# Mutating a nanobody against a DUF961 domain-containing protein

The target was a DUF961 domain-containing protein from Eubacteriales.

Target sequence (possibly a single domain): MNILDVTIDAIASVGKNLLLTDVRPYYAYEGNKKLDKVVGYRYDVVMPEKKFEKLSVKIEGQQKIELSDSIDYLPVEFDGLKLRLYNLSGGYNVSATANNVRVVKRE

Starting nanobody, numbered sequentially rather than by an antibody scheme: QVQLQESGGGLVQPGGSLRLSCIASGRTRGIFYMGWFRQVPGKERTFVSGIGLFVPLTYYVNSVKGRFTISRDRAKNTVYLQMNSLKPEDTAVYYCAALQPKRGQVYWGQGTQVTVSS

In silico complex, binder last:
Amino acid sequence: MNILDVTIDAIASVGKNLLLTDVRPYYAYEGNKKLDKVVGYRYDVVMPEKKFEKLSVKIEGQQKIELSDSIDYLPVEFDGLKLRLYNLSGGYNVSATANNVRVVKRE
Amino acid sequence: QVQLQESGGGLVQPGGSLRLSCIASGRTRGIFYMGWFRQVPGKERTFVSGIGLFVPLTYYVNSVKGRFTISRDRAKNTVYLQMNSLKPEDTAVYYCAALQPKRGQVYWGQGTQVTVSS
């Protein structure tokens, strides 16, 4: 089985408890050249259920959540979260995309 | 830095209860999440429960929902884990953890033994 053909269970891999710590734009590229065009935003989360490992999730389009300087984190949920493996320098890494992200309200 | 001190572990019969405490001391400014993990010898440490200190959401692994309750005393930088209806499979070393997201720092306590046995 080719490793790139594996379907990853996103919830089992990241857990339900996601803490957003940073939001940054990402840009289009032409070859190695970064263009002056925002494609979407990268949402950096911490995964307490996975011993506080970090994950960066790309969502195309307009920014969904603002993280002001006075707020260190927000609990979030992603819609349509997909994880893919890719090979980098002899090791495997995870890339993540989603359709949307929302702040979780207090239960 | 930050130091975490667990207490409240011990030996209890099945069906019994224990209350774990974790006190954070030192440079605790910026801790926004605390939680509990447990470890059985020969296995990796696994998540049990967590609580946000700024946005007070609580989280539980499915195997403890309805039996364990996490709570906090924000003024004392203390987190509690009330463990009811304890089962032999809850036997483990319980570790407290704290997260300072801006510093990228995760702190761990030394652990407290919980043993559920007849």

No binding was measured; every structure and outcome here is a computed prediction.

1. L57F with V106T weakened the predicted interaction, so the starting nanobody remained the reference. Binder L57, in CDR2, had rested against target P75, V104 and R106, and binder V106, in CDR3, against target F52. The mutant could not be placed reliably on the target, leaving no new contacts to explain the loss.

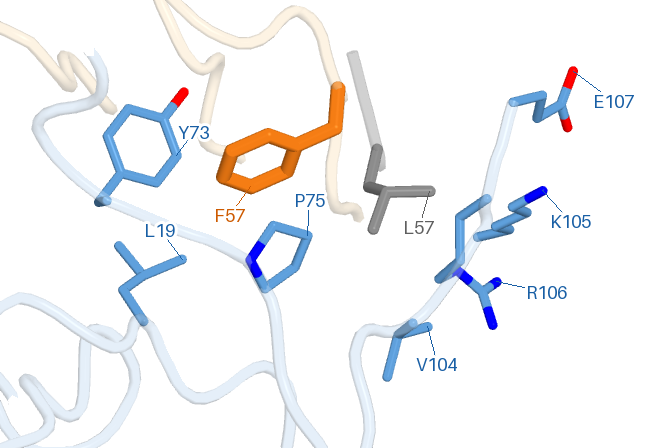
L57F near target P75, V104 and R106, with the old side chain gray, the new one orange and target residues blue. Each close-up shows one of several predicted models, with close polar atoms joined by dashes; a bond that most other predictions lack is treated as absent in the text.

2. The mutant carrying G52D, L53I, K102S and V106E was classed as reducing predicted affinity. Binder G52 and L53 had grazed target Y73, while binder K102 met target D72 and binder V106 met target F52. No dependable binding mode emerged. A carboxylate beside a phenylalanine ring may be costly, but any of the four mutations could have been responsible.

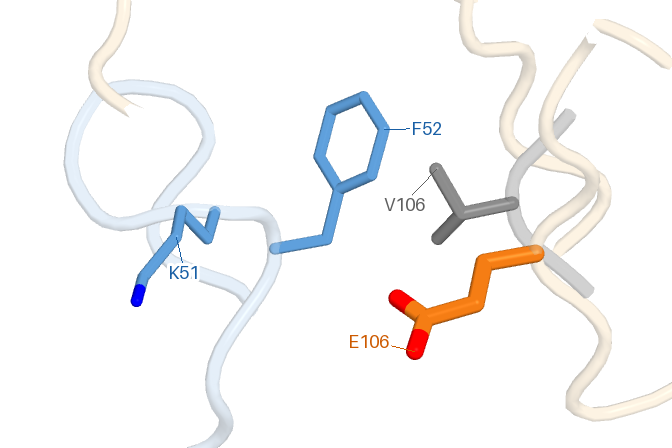
V106E beside target K51 and F52.

3. The predicted interface for F32A was far better than that of the reference, and this mutant took its place. The CDR1 phenylalanine had lain against target D72 and Y73. Alanine kept the Y73 contact, and binder P101 in CDR3 now reached target D72. The ring may have been crowding this target loop: a residue can make contacts and still be too large for its site.

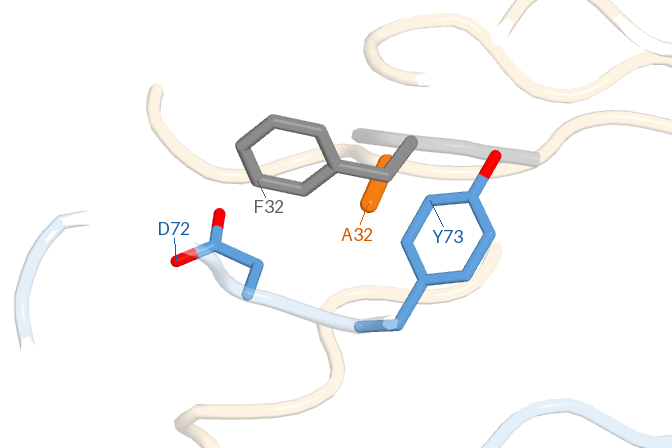
F32A beside target D72 and Y73.

4. The thing to know about G52L is that it weakened the modelled interaction and was dropped. Binder G52 had only brushed target Y73, whereas leucine settled against target L19, Y73 and P75. However, binder V55 lost its backbone hydrogen bond to target Y73 and its packing against Y73 and P75. The added hydrophobic contact apparently did not repay that loss.

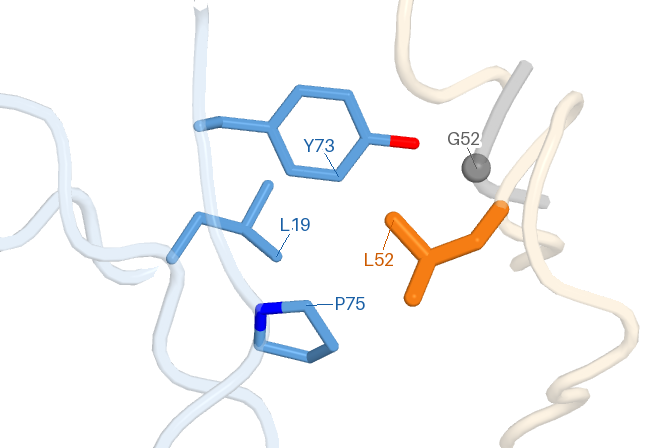
G52L among target L19, Y73 and P75.

5. L57A was classed as affinity-reducing in the prediction and was not kept. Leucine had spanned target P75, V104 and R106, but alanine made no lasting contact. Binder A32 gained a backbone hydrogen bond to target Y73, which seemingly could not make up for uncovering this largely nonpolar patch.

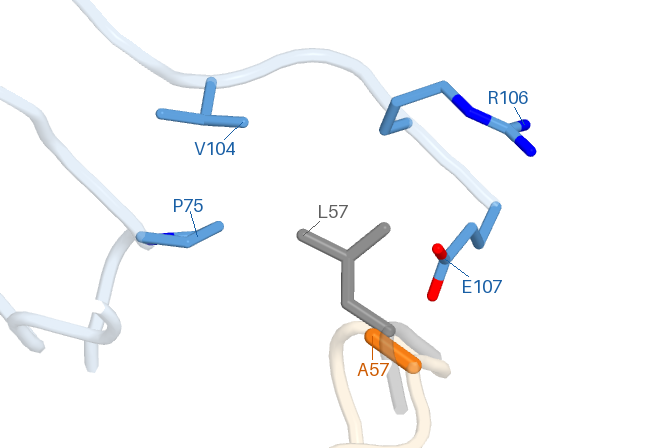
L57A near target P75, V104 and R106.

6. The computed interface for F54R with G104L was about equal to that of the reference, which stayed in place. Binder F54 had leaned on target Y73, while arginine only skimmed target S70, I71 and D72. Binder residue 104, previously in faint contact with target K54, now also brushed target T21 and V46. Binder V55 lost its hydrogen bond and packing with target Y73, so the contacts do not readily explain the even result.

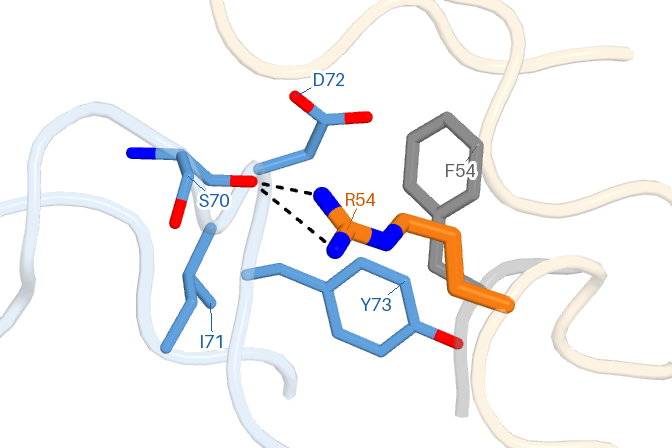
F54R near target S70, I71, D72 and Y73.

7. G52Y with L57F left the predicted interaction essentially unchanged and was not adopted. Unlike glycine, the tyrosine hydrogen-bonded to the backbone of target L18 and lay against target L19 and P75. The phenylalanine kept leucine's partners and added target K105. The nanobody shifted, however, separating binder V55 from target Y73 and bringing binder K65 near the likewise positive target K16. Gains and losses may have cancelled.

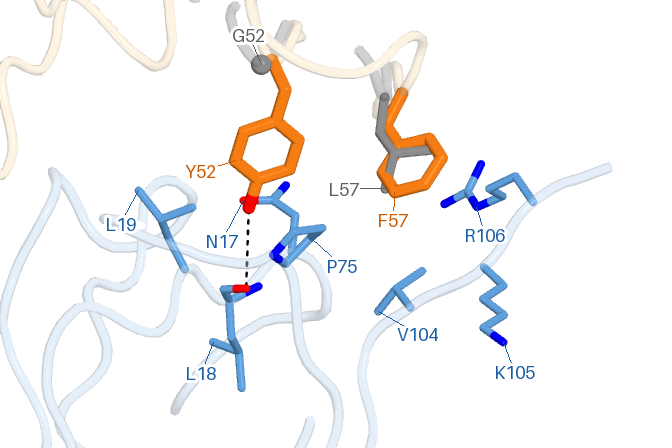
L57F and G52Y with target L18, L19, P75, V104, K105 and R106.

8. F54R alone was classed as neutral for predicted affinity, and the reference stood. Arginine preserved the phenylalanine's contact with target Y73 and added a salt bridge to target D72. Surface salt bridges often yield little because both charges must shed some water, which may have been the case here.

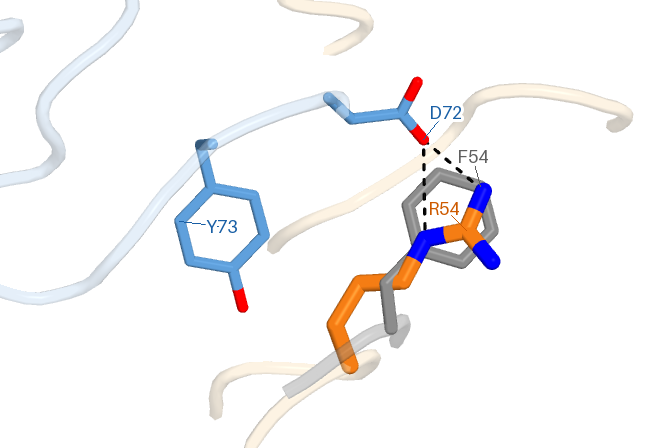
F54R beside target D72 and Y73.

9. The modelled interface for G52L with F54R roughly matched that of the reference, and neither mutation was kept. Leucine again reached target L19, Y73 and P75, while arginine retained only a glancing contact with Y73. Binder V55 let go of target Y73, and binder P101 of target D72. The contacts do not show why this pair fared better than G52L alone.

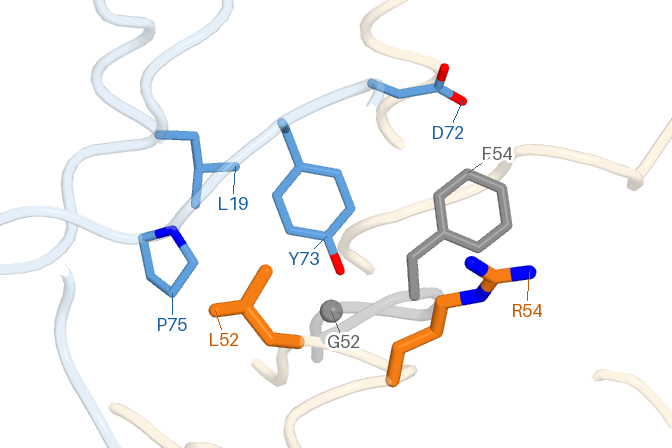
G52L and F54R with target L19, D72, Y73 and P75.

10. A32K with L99Q greatly weakened the predicted interaction and was discarded. Binder A32 had sat against target Y73, and binder L99 against target V46 and F52; the mutant's position was too uncertain to read contacts from. Lysine restored bulk where trimming had helped, and glutamine offered a polar amide to a hydrophobic patch. Either could have done the damage.

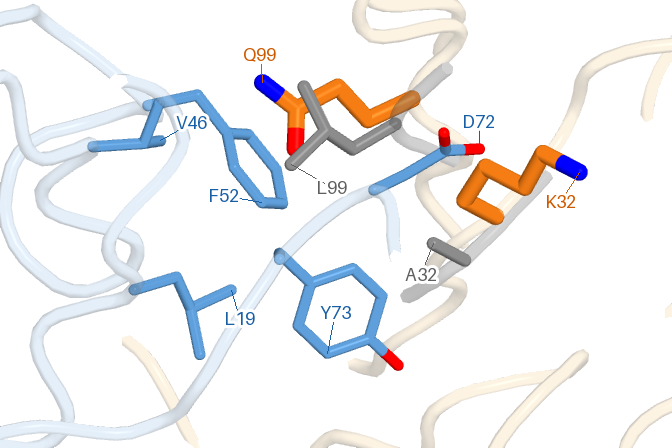
L99Q and A32K with target V46, F52, D72 and Y73.

11. The mutant combining G30F, L53F, P56G and Y59G was classed as enhancing predicted affinity and became the reference. Like their predecessors, binder F30 and F53 hardly touched the target, and binder position 56 still had no steady partner. Binder Y59 had packed against target N17, which glycine only grazed. The nanobody shifted so that binder L57 met target N17 and formed a backbone hydrogen bond to it, while binder F54 reached target P75. Hydrogen bonds from binder Y33 to target N17 and from binder V55 to target Y73 were lost. The two glycines may have let CDR2 settle differently, but no single mutation can be credited.

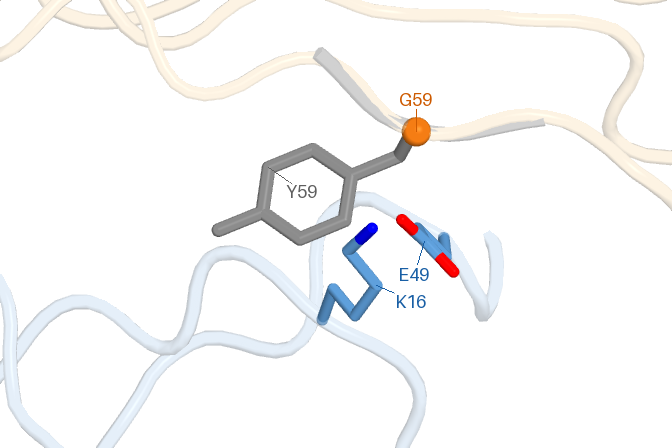
Y59G near target K16 and E49, with the old binder laid onto the new pose.

12. The predicted interface for F53M, F54L, V55L and L57Y together was far worse than that of the new reference, which was retained. Binder F54 had covered target Y73 and P75 and made a backbone hydrogen bond to target R106; leucine offered only a backbone hydrogen bond to Y73. Binder residue 55 traded target V104 for P75, and binder residue 53 stayed peripheral. Backbone hydrogen bonds from binder 57 and T58 to target N17 and K16 also disappeared, suggesting that CDR2 had lost its fit.

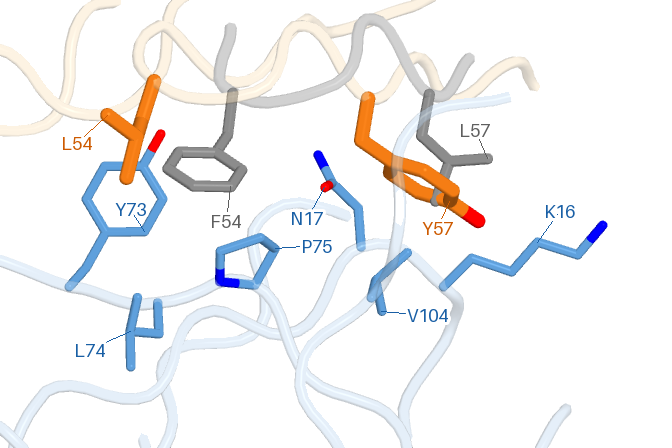
L57Y and F54L with target K16, N17, Y73, P75 and V104.

13. F54R with V55N sharply weakened the computed interaction and was rejected. Arginine formed a salt bridge with target D72 in place of the phenylalanine's contacts with target Y73, P75 and R106. Asparagine gave up the valine's packing against target V104 and R106. The nanobody moved, and binder L57 left target N17 for P75. The salt bridge seems to have been a poor exchange for the previous CDR2 arrangement.

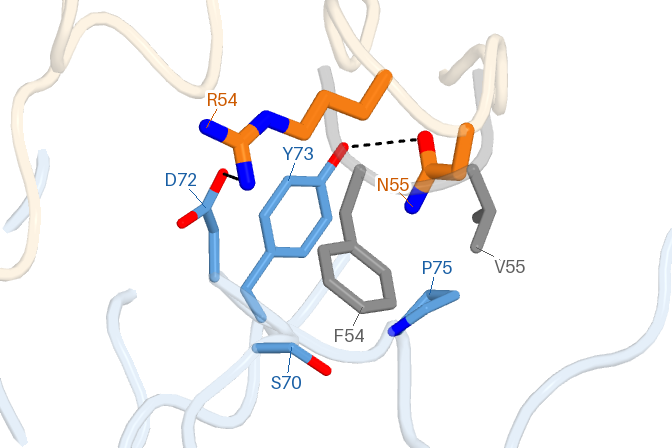
F54R and V55N near target D72, Y73 and P75, with the old binder laid onto the new pose.

14. P101L was classed as strongly reducing predicted affinity, so proline stayed. Binder P101 had rested on target Y73, and leucine extended that contact to target L19 and T21. Elsewhere, binder T58 lost its backbone hydrogen bond to target K16, and binder K65 approached that same positive residue. Proline restricts the backbone, and its shaping of CDR3 may have mattered more than extra hydrophobic surface.

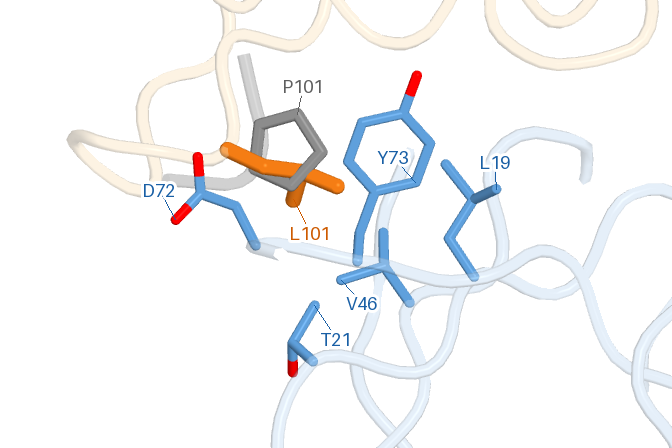
P101L among target L19, T21 and Y73.

15. The modelled interface for F53L with V55N was about level with that of the reference and did not replace it. Binder residue 53 lost its faint contact with target Y73, and binder T58 its hydrogen bond to target K16. Asparagine stayed loosely near target V104 and R106, where valine had packed. V55N was therefore tolerable here, suggesting that the large loss in mutant 13 depended on the combination.

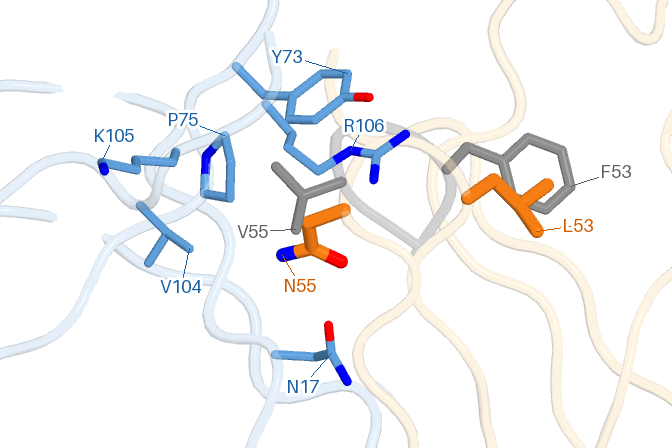
V55N and F53L with target Y73, P75, V104 and R106.

16. F54R with G104L strengthened the predicted interaction, and this mutant became the reference. Arginine kept the phenylalanine's packing against target Y73 and P75 and its backbone hydrogen bond to target R106, while adding a hydrogen bond to the backbone of Y73. Binder L104 lay against target K54, presumably along its nonpolar stem, where glycine had made no stable contact. Either mutation could have supplied the gain. The same pair had been neutral in mutant 6, so its value evidently depended on the mutations adopted since.

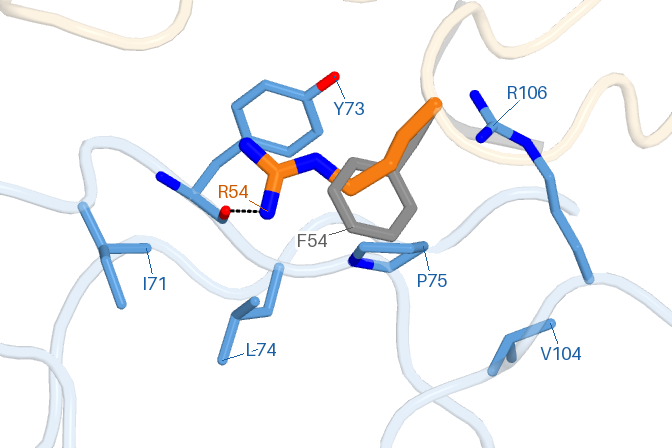
F54R with target Y73, P75 and R106.

17. The computed interface for A32I was far worse than that of the reference, so alanine was kept. Isoleucine touched target D72 as well as Y73, just as the original phenylalanine had. Binder R54 lost its hydrogen bond to target Y73 and its contact with target P75, and binder V55 slipped off target V104. Bulk in this part of CDR1 appears to have dislodged the neighbouring CDR2.

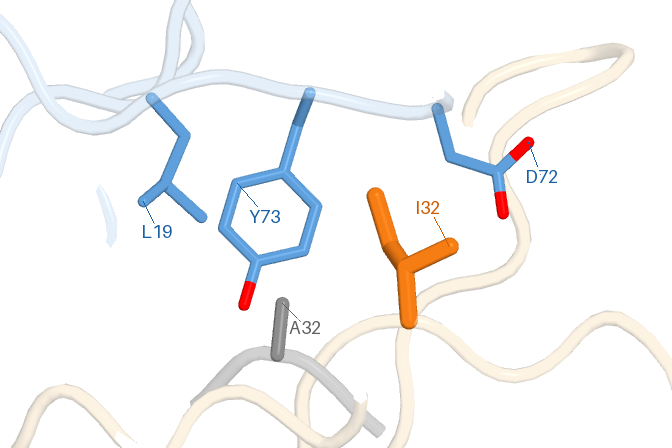
A32I near target L19, D72 and Y73.

18. V55Y with V106W greatly weakened the predicted interaction, and the reference was unchanged. Both aromatics kept the valines' partners: target P75, V104 and K105 for binder 55, and target F52 for binder 106. However, binder L57 abandoned target N17 for P75 and V104, and binder R54 lost target P75 while gaining a backbone hydrogen bond to target Y73. One or both larger rings may have displaced CDR2.

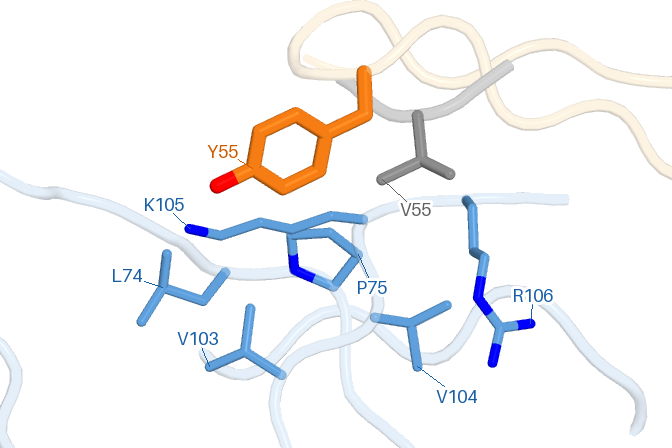
V55Y near target P75, V104 and K105.

The best design overall was mutant 16, which carried G30F, F32A, L53F, F54R, P56G, Y59G and G104L. Its interface was predicted with confidence and ranked far above that of the starting nanobody.

Final sequence: QVQLQESGGGLVQPGGSLRLSCIASGRTRFIAYMGWFRQVPGKERTFVSGIGFRVGLTGYVNSVKGRFTISRDRAKNTVYLQMNSLKPEDTAVYYCAALQPKRLQVYWGQGTQVTVSS

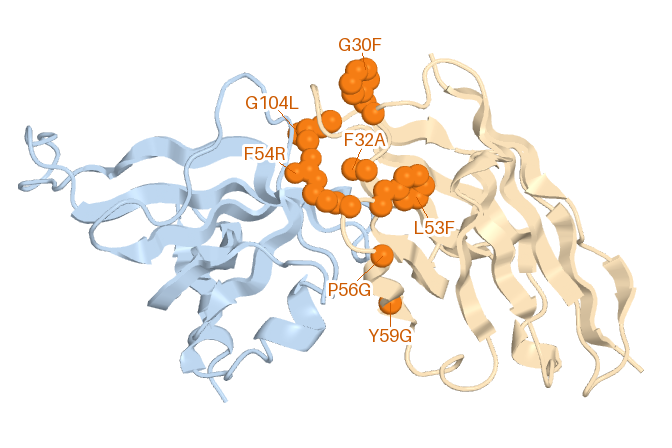
The whole final complex, with the target pale blue, the binder pale orange and side chains that differ from the start as orange spheres.

Against this target, the predictions favored a hydrophobic and aromatic cradle for target F52, supplied by binder Y33, F37, A97, L99, V106 and W108, beside a salt bridge from binder E44 to target K51. None of these was mutated alone, but every mutant that altered binder L99 or V106 fared worse. Around target Y73, the clearest preferences were a small side chain at binder 32 and proline at binder 101.

In CDR2, the predictions favored a long or aromatic residue at 54 lying across target Y73 and P75, and leucine at 57, whose backbone bonded to target N17 in the final pose. Valine at binder 55 suited target P75, V104 and K105, although asparagine was tolerated in one setting. Glycines at binder 56 and 59, and a leucine at binder 104 facing target K54, were supported only as parts of combinations. The predictions argued against bulk at binder 32, trimming binder 57, and combinations that broke its bond to target N17. They also gave little reward for new packing or a salt bridge gained at the expense of the loops' existing fit.